# Designing an antibody against cytochrome c oxidase subunit 2

How does an antibody grip a surface crowded with charges? This site on cytochrome c oxidase subunit 2 spreads glutamates, aspartates, lysines and histidines over strands and loops, with a few nonpolar groups among them. Covering a polar group strips away its water, so a binder must offer something in return.

The target sequence: MKSRKWSAACGLAVIFLFANTTSSRAQDPEPKVIEIHAKKFAYEPAEITLHKGETYKLHLTSDDSPHSLRINALNLNAKMKAGEFNDVLLTPDQVGDFKADCGVYCGAGHKTMSMTVHVIQ

The starting antibody variable domains: VH: EVQLVESGPALVKPTQTLTLTCSFSGFSLGESFTRVSWIRQPPGKALEWLALIRTFAGDSYITYSSSLKTRLTISKDTSKSQVVLTMTNMDPVDTATYYCARISLLADLSKRRFDLWGRGTLVTVSS VL: QPVLTQPPSASGTPGQRVTISCSGSSSYIGYFGVSWYQQVPGTAPKLLIYGNNERPSGVPDRFSGSKSATSASLAISGLQSEDEADYYCAAADSSNSNKMVFGGGTKLTVL

Structure prediction before any mutation:
Amino acid sequence: MKSRKWSAACGLAVIFLFANTTSSRAQDPEPKVIEIHAKKFAYEPAEITLHKGETYKLHLTSDDSPHSLRINALNLNAKMKAGEFNDVLLTPDQVGDFKADCGVYCGAGHKTMSMTVHVIQ
Amino acid sequence: EVQLVESGPALVKPTQTLTLTCSFSGFSLGESFTRVSWIRQPPGKALEWLALIRTFAGDSYITYSSSLKTRLTISKDTSKSQVVLTMTNMDPVDTATYYCARISLLADLSKRRFDLWGRGTLVTVSS
Amino acid sequence: QPVLTQPPSASGTPGQRVTISCSGSSSYIGYFGVSWYQQVPGTAPKLLIYGNNERPSGVPDRFSGSKSATSASLAISGLQSEDEADYYCAAADSSNSNKMVFGGGTKLTVL
């Protein structure tokens, strides 16, 4: 007298396709970082050279009052504040020499405040 | 030749103010993106960053270590090619070799580095 | 505790490959890149690697660097007795790029 009480709990083998991304965990290339400071009435650096189609991280701050980095031709107007950094990405889409200026009134020299951005192939 | 040389007292007493001078040649703090730091190292211990000074259109801009900023003052003397660090209220735990170092000038700041170091100067804080 | 964590020691025999790790948050390790410094006892630190994996002129190609999201590594292949030194990683504070931090250092012994 032996009753076989056995529920065959054959667990459904749910084959989760873990997409082991063969792209691996190798880090994507980090964008080059360009640090830019503003003050009344200048940018540091006063000029930069970028490659068309390359992505840059602009690391922006002010050493005094609020300013901005405005590059109308590259569709950028980013805030620059004292005591913090503002990170913005820029991928220039056209070759040329562009003027960056301040898009926030910052005083008497505001209109002369500029930076040159060279975009090359 | 490009170099930095630290100078100052070898011995200070507790509570005294330390003054260190970094004299440099072959470059100028007036140059855009030039940055100089002070770094210390207690005997047998790790490097500790203290302060940074940079020049932007003739003006100086300074950053201090958060834990030590109430005790530190950094300044420059462009005519003497010097950077000066002062540290108040010295204590025996401040015994260390003090270095000055230059941060490289690069458009791609993702590659920021200390590319030039002084030899260091040992400061002992003891009664 | 340091923002960048290194093992306090490492060792190898001549000719071997040794790696030294530097662990930290992605806001430090990946932000401005990692640099590495060699310090022979009694001397100033010397730059070995910058930008995670670049060697300055005059540094032998047996020194190399790499990184992942939260870790950087210094590798020394063909280990030599003169490589016995302290090694430090460094990175910038992501909340203030003018603040630098160093790892706790690794003492490398060549057996």

Numbering runs sequentially along each chain, without a standard antibody scheme. All structures and outcomes here are computed, so they are plausible predictions that no measurement has confirmed. Each design is made from, and compared with, the best so far, called the working design.

## The heavy-chain loops

We begin with F to N at heavy-chain position 56, in CDR-H2. The phenylalanine lies against target H37, A38, K39, A42, Y43 and E44, and makes a backbone hydrogen bond to K39. The design ranks far worse. No reliable binding pose emerges, probably because a small polar amide cannot replace the ring's broad contact.

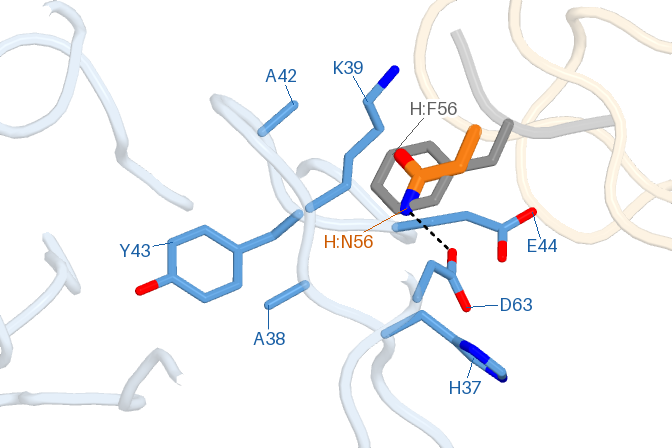
F to N at heavy-chain position 56, with the old side chain gray, the new one orange, and target residues including H37, K39 and Y43 blue. In every panel, a dashed line is a polar contact in that particular model; the text counts only contacts that most of the models share.

Next comes F to M at heavy-chain position 33, in CDR-H1, where the ring rests on target E44 and P45. This change is predicted to be beneficial and enters the working design. Methionine keeps those contacts and adds a backbone hydrogen bond to E44. Its flexible side chain may let the loop settle closer.

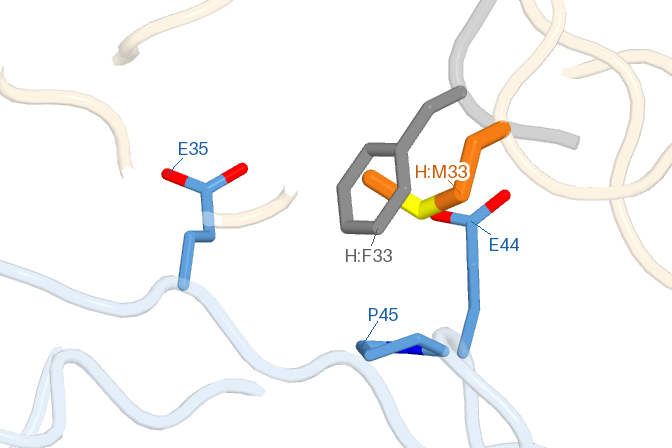
F to M at heavy-chain position 33, beside target E35, E44 and P45.

Now combine F to R at heavy-chain position 56 with A to Q at position 57. F56 covers the target patch between H37 and E44, while A57 touches target K39. The result is a far poorer predicted binder, with no dependable pose. Losing the ring or placing a positive charge near K39 could be responsible, though the glutamine's effect cannot be separated out.

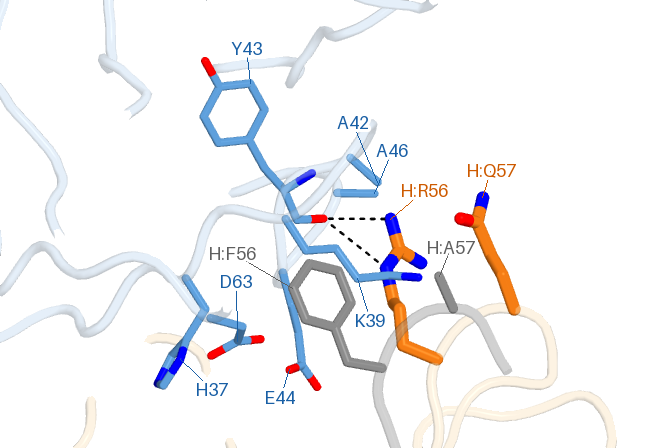
F to R at heavy-chain position 56 and A to Q at position 57, near target H37, K39, Y43 and E44.

In CDR-H3, consider L to P at heavy-chain position 109. Leucine contacts target V33 and E35, and its backbone hydrogen-bonds to that of V33. The change is predicted to be neutral, and leucine stays. Proline, which has no backbone NH, loses the bond but still touches both residues, suggesting that this bond is dispensable here.

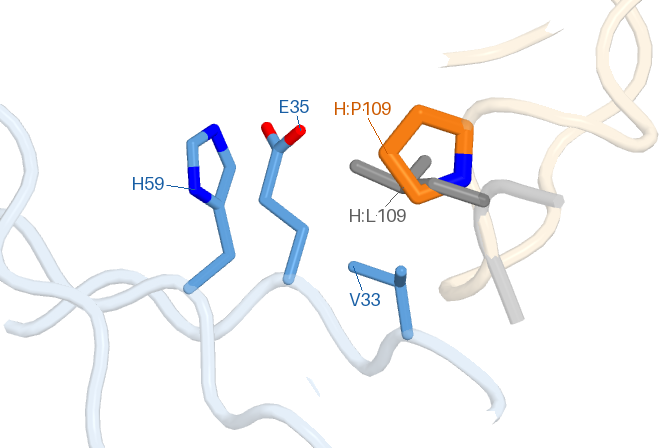
L to P at heavy-chain position 109, with target V33, E35 and H59.

Back in CDR-H2, D to K at heavy-chain position 59 replaces an aspartate that forms a salt bridge with target K39. Predicted affinity is much lower. The antibody cannot be placed with confidence, most likely because an attraction has become a repulsion between lysines.

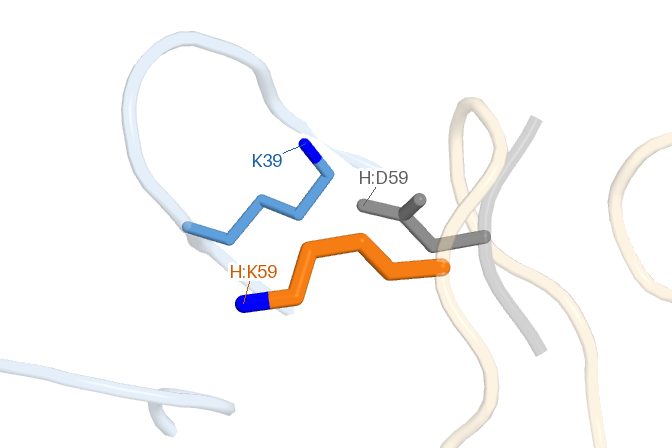
D to K at heavy-chain position 59, beside target K39.

## Both chains along the target strands

One design pairs F to G at heavy-chain position 56 with Y to E at light-chain position 31. F56 lies across the patch around target K39, while Y31, in CDR-L1, touches target H59 and hydrogen-bonds to D87. The pair is predicted to be strongly deleterious, and no clear pose remains. Glycine removes the ring and glutamate brings negative charge toward D87, so either could contribute.

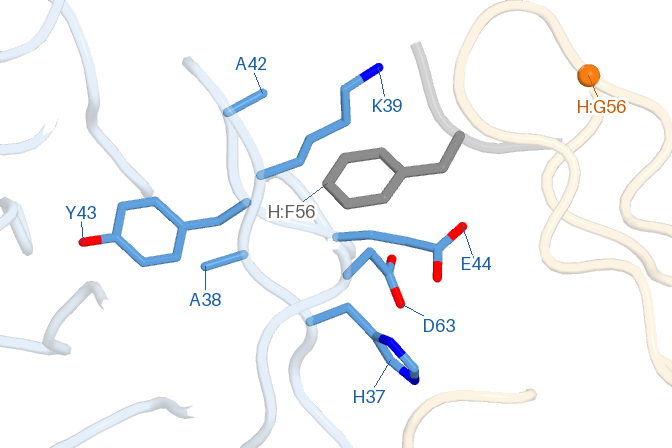
F to G at heavy-chain position 56, with the variant laid onto the earlier pose near target H37, K39 and Y43.

Take L to R at heavy-chain position 109, where leucine touches target V33 and E35 and pairs with the V33 backbone. This design ranks worse. Arginine keeps the backbone bond, but now lies against target I34 and E35 and hydrogen-bonds to the E35 backbone. Heavy-chain A107 loses its own backbone bond to E35. The long, charged side chain may disturb how the loop fits the strand.

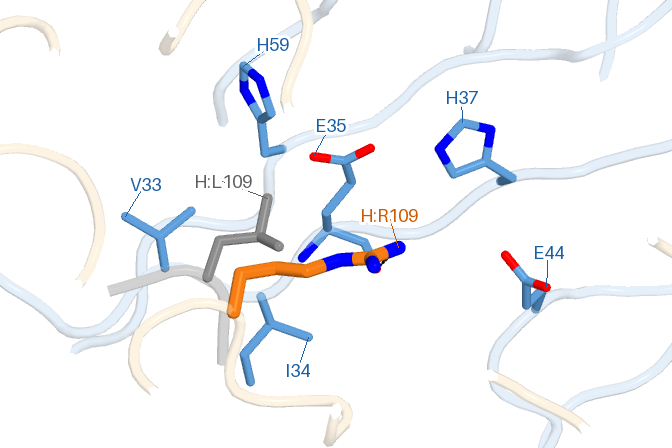
L to R at heavy-chain position 109, near target V33, I34 and E35.

With R to K at heavy-chain position 54, we return to CDR-H2. Arginine rests against target H37, hydrogen-bonds to it, and forms salt bridges with E44 and D63. The lysine variant is a much poorer predicted binder and has no trustworthy pose. Charge alone seems insufficient: arginine's flat guanidinium group can engage several partners in a way that lysine's amine cannot.

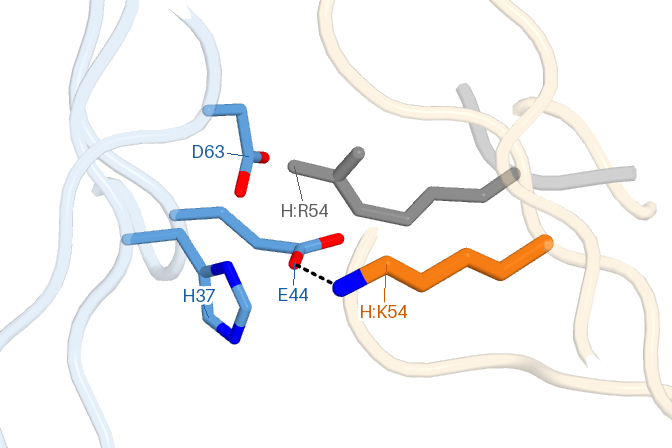
R to K at heavy-chain position 54, among target H37, E44 and D63.

In CDR-L3, S to I at light-chain position 97 replaces a serine that hydrogen-bonds to target E35. Predicted affinity is lower. Isoleucine instead presses against target E35, H59 and F85. Elsewhere, light-chain F32 loses contact with target V33, and heavy-chain Y61 gains a hydrogen bond to target K39. A branched, nonpolar side chain probably fits poorly beside the E35 carboxylate.

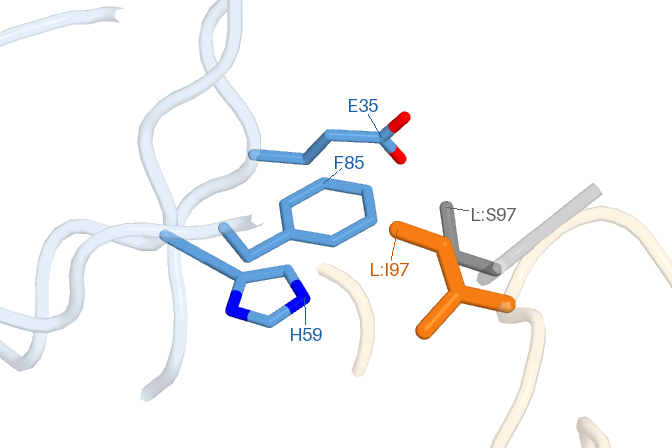
S to I at light-chain position 97, with target E35, H59 and F85.

Another design joins R to N at heavy-chain position 35 with S to Y at light-chain position 97. R35, which pairs with target E35 in the starting design, forms a salt bridge with E44 in the working design; S97 hydrogen-bonds to target E35. The combination ranks far worse and yields no convincing pose. The lost positive charge, the added bulk or both may be to blame.

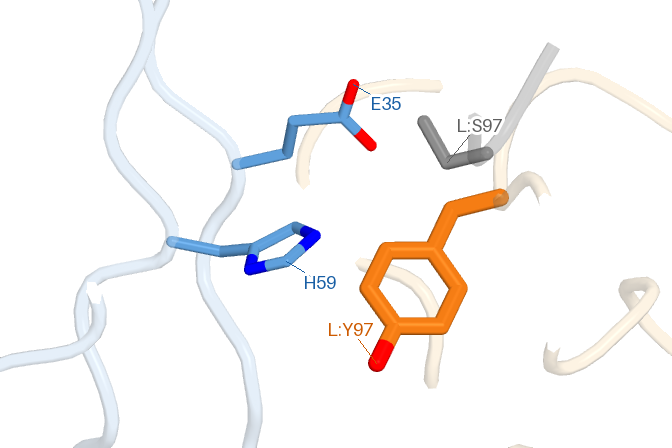
S to Y at light-chain position 97, near target E35 and H59.

## Around CDR-H3 and CDR-L3

S to P at light-chain position 95 alters a residue that only grazes target F85. Predicted affinity is essentially unchanged, so serine stays. Proline is just as peripheral, which may explain the tolerance. Other heavy-chain contacts shift: Y61 gains a hydrogen bond to target K39, R35 loses its bridge to target E44, and A107 loses its backbone bond to target E35 and its contact with P45.

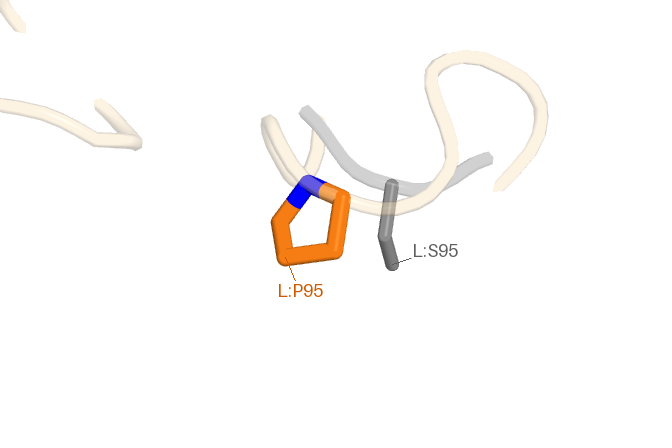
S to P at light-chain position 95, with no target residue close enough to draw.

Consider F to T at heavy-chain position 56 together with L to F at position 109. The old residues cover the target's K39 patch and its V33 and E35, respectively. These changes are predicted to be highly deleterious, leaving no reliable pose. Loss of F56 is the likelier cause, given the asparagine result, but F109 is not tested alone.

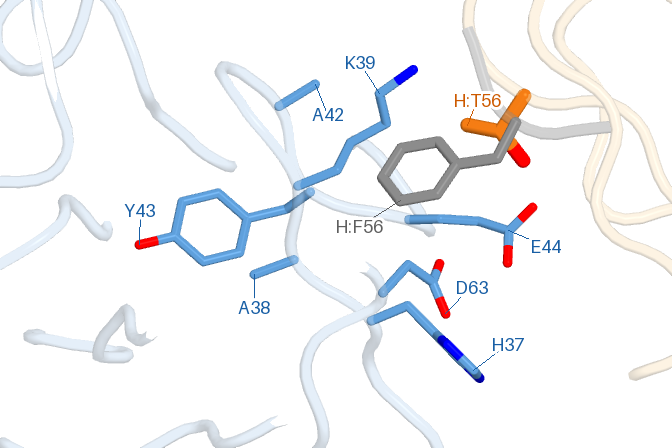
F to T at heavy-chain position 56, with the variant laid onto the earlier pose beside target H37, K39 and Y43.

Within CDR-H3, L to A at heavy-chain position 109 accompanies S to R at position 110. Leucine contacts target V33 and E35, whereas serine only brushes V33. This is a far better predicted binder and becomes the working design.

A109 retains the contact and backbone bond with target V33. R110 lies along target K32 and V33 and hydrogen-bonds to the E30 backbone. Heavy-chain D108 gains a hydrogen bond to the target V33 backbone, while heavy-chain A107 loses its bond to target E35 and its contact with P45. Alanine may make room while arginine extends the interface, but neither can be credited separately.

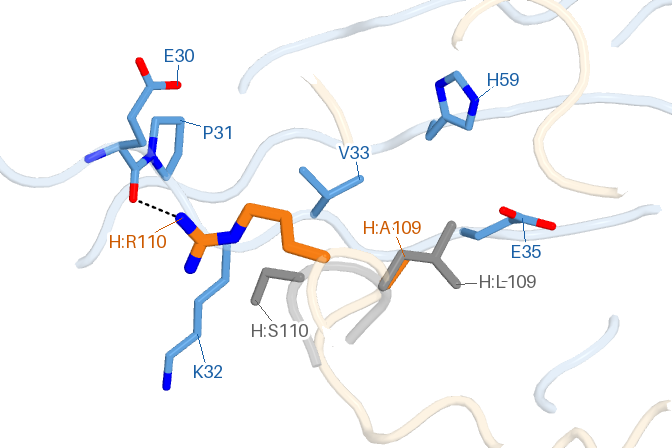
L to A at heavy-chain position 109 and S to R at position 110, with target E30, K32, V33 and E35.

Next, R to H at heavy-chain position 112 comes with S to V at light-chain position 95. R112 forms a salt bridge with target E35, and S95 scarcely reaches target F85. Predicted affinity is far lower. Histidine makes only faint contact with E35, and valine skims target G83, E84 and F85. The lost bridge is the more plausible cause, although the changes are not tested separately.

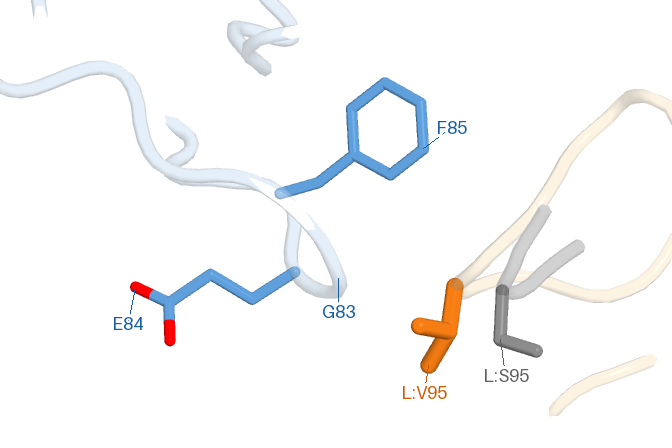
S to V at light-chain position 95, near target G83, E84 and F85.

L to Y at heavy-chain position 105 changes a CDR-H3 residue with no consistent target contact. The design ranks better, and tyrosine joins the working design. It only brushes target P45, so the contacts do not explain the gain.

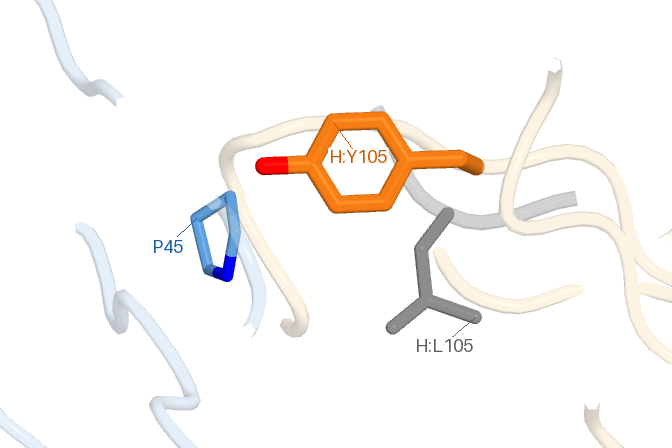
L to Y at heavy-chain position 105, near target P45, with the old binder laid onto the new pose.

S to N at light-chain position 97 again replaces the serine that hydrogen-bonds to target E35. The change is predicted to be neutral and is not kept. Asparagine loses the bond and lightly touches target F85. This suggests that isoleucine's penalty comes more from its shape or nonpolar character than from the missing bond.

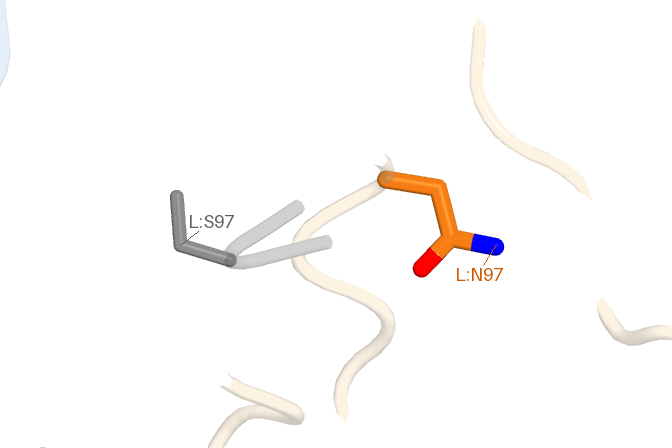
S to N at light-chain position 97, with the old binder laid onto the new pose and no target residue close enough to draw.

## The whole interface

The best design carries four heavy-chain changes: F to M at position 33, L to Y at position 105, L to A at position 109 and S to R at position 110. It ranks far better than the start, and its interface is predicted with confidence.

Its sequence: VH: EVQLVESGPALVKPTQTLTLTCSFSGFSLGESMTRVSWIRQPPGKALEWLALIRTFAGDSYITYSSSLKTRLTISKDTSKSQVVLTMTNMDPVDTATYYCARISYLADARKRRFDLWGRGTLVTVSS VL: QPVLTQPPSASGTPGQRVTISCSGSSSYIGYFGVSWYQQVPGTAPKLLIYGNNERPSGVPDRFSGSKSATSASLAISGLQSEDEADYYCAAADSSNSNKMVFGGGTKLTVL

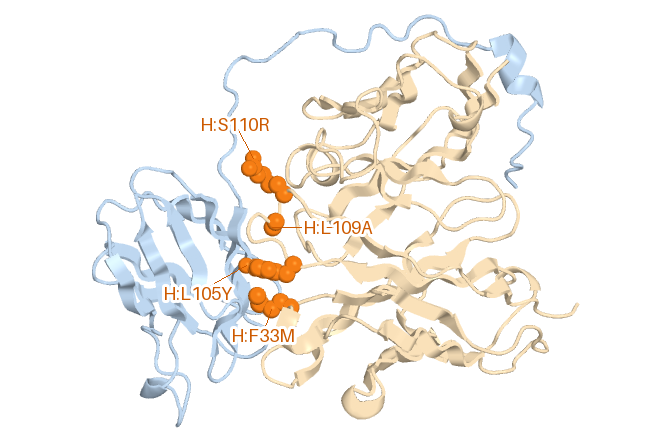
The final complex, with the target pale blue, the binder pale orange and the side chains that differ from the start as orange spheres.

The predictions favor an aromatic anchor supported by matched charges. On the heavy chain, that means phenylalanine at position 56 across the target's H37 to E44 patch, arginine at 54 between target E44 and D63, and aspartate at 59 opposite target K39. Arginines at 35 and 112 also appear useful near the target glutamates, though that evidence comes from paired changes.

Around this core, they favor flexible methionine at heavy-chain position 33, tyrosine at 105, and small alanine at 109 together with arginine at 110. Light-chain position 97 suits a small polar residue. They disfavor removing the ring at heavy-chain position 56, reversing the charge at 59, substituting lysine at 54, placing arginine at 109, or crowding target E35 with nonpolar bulk from light-chain position 97.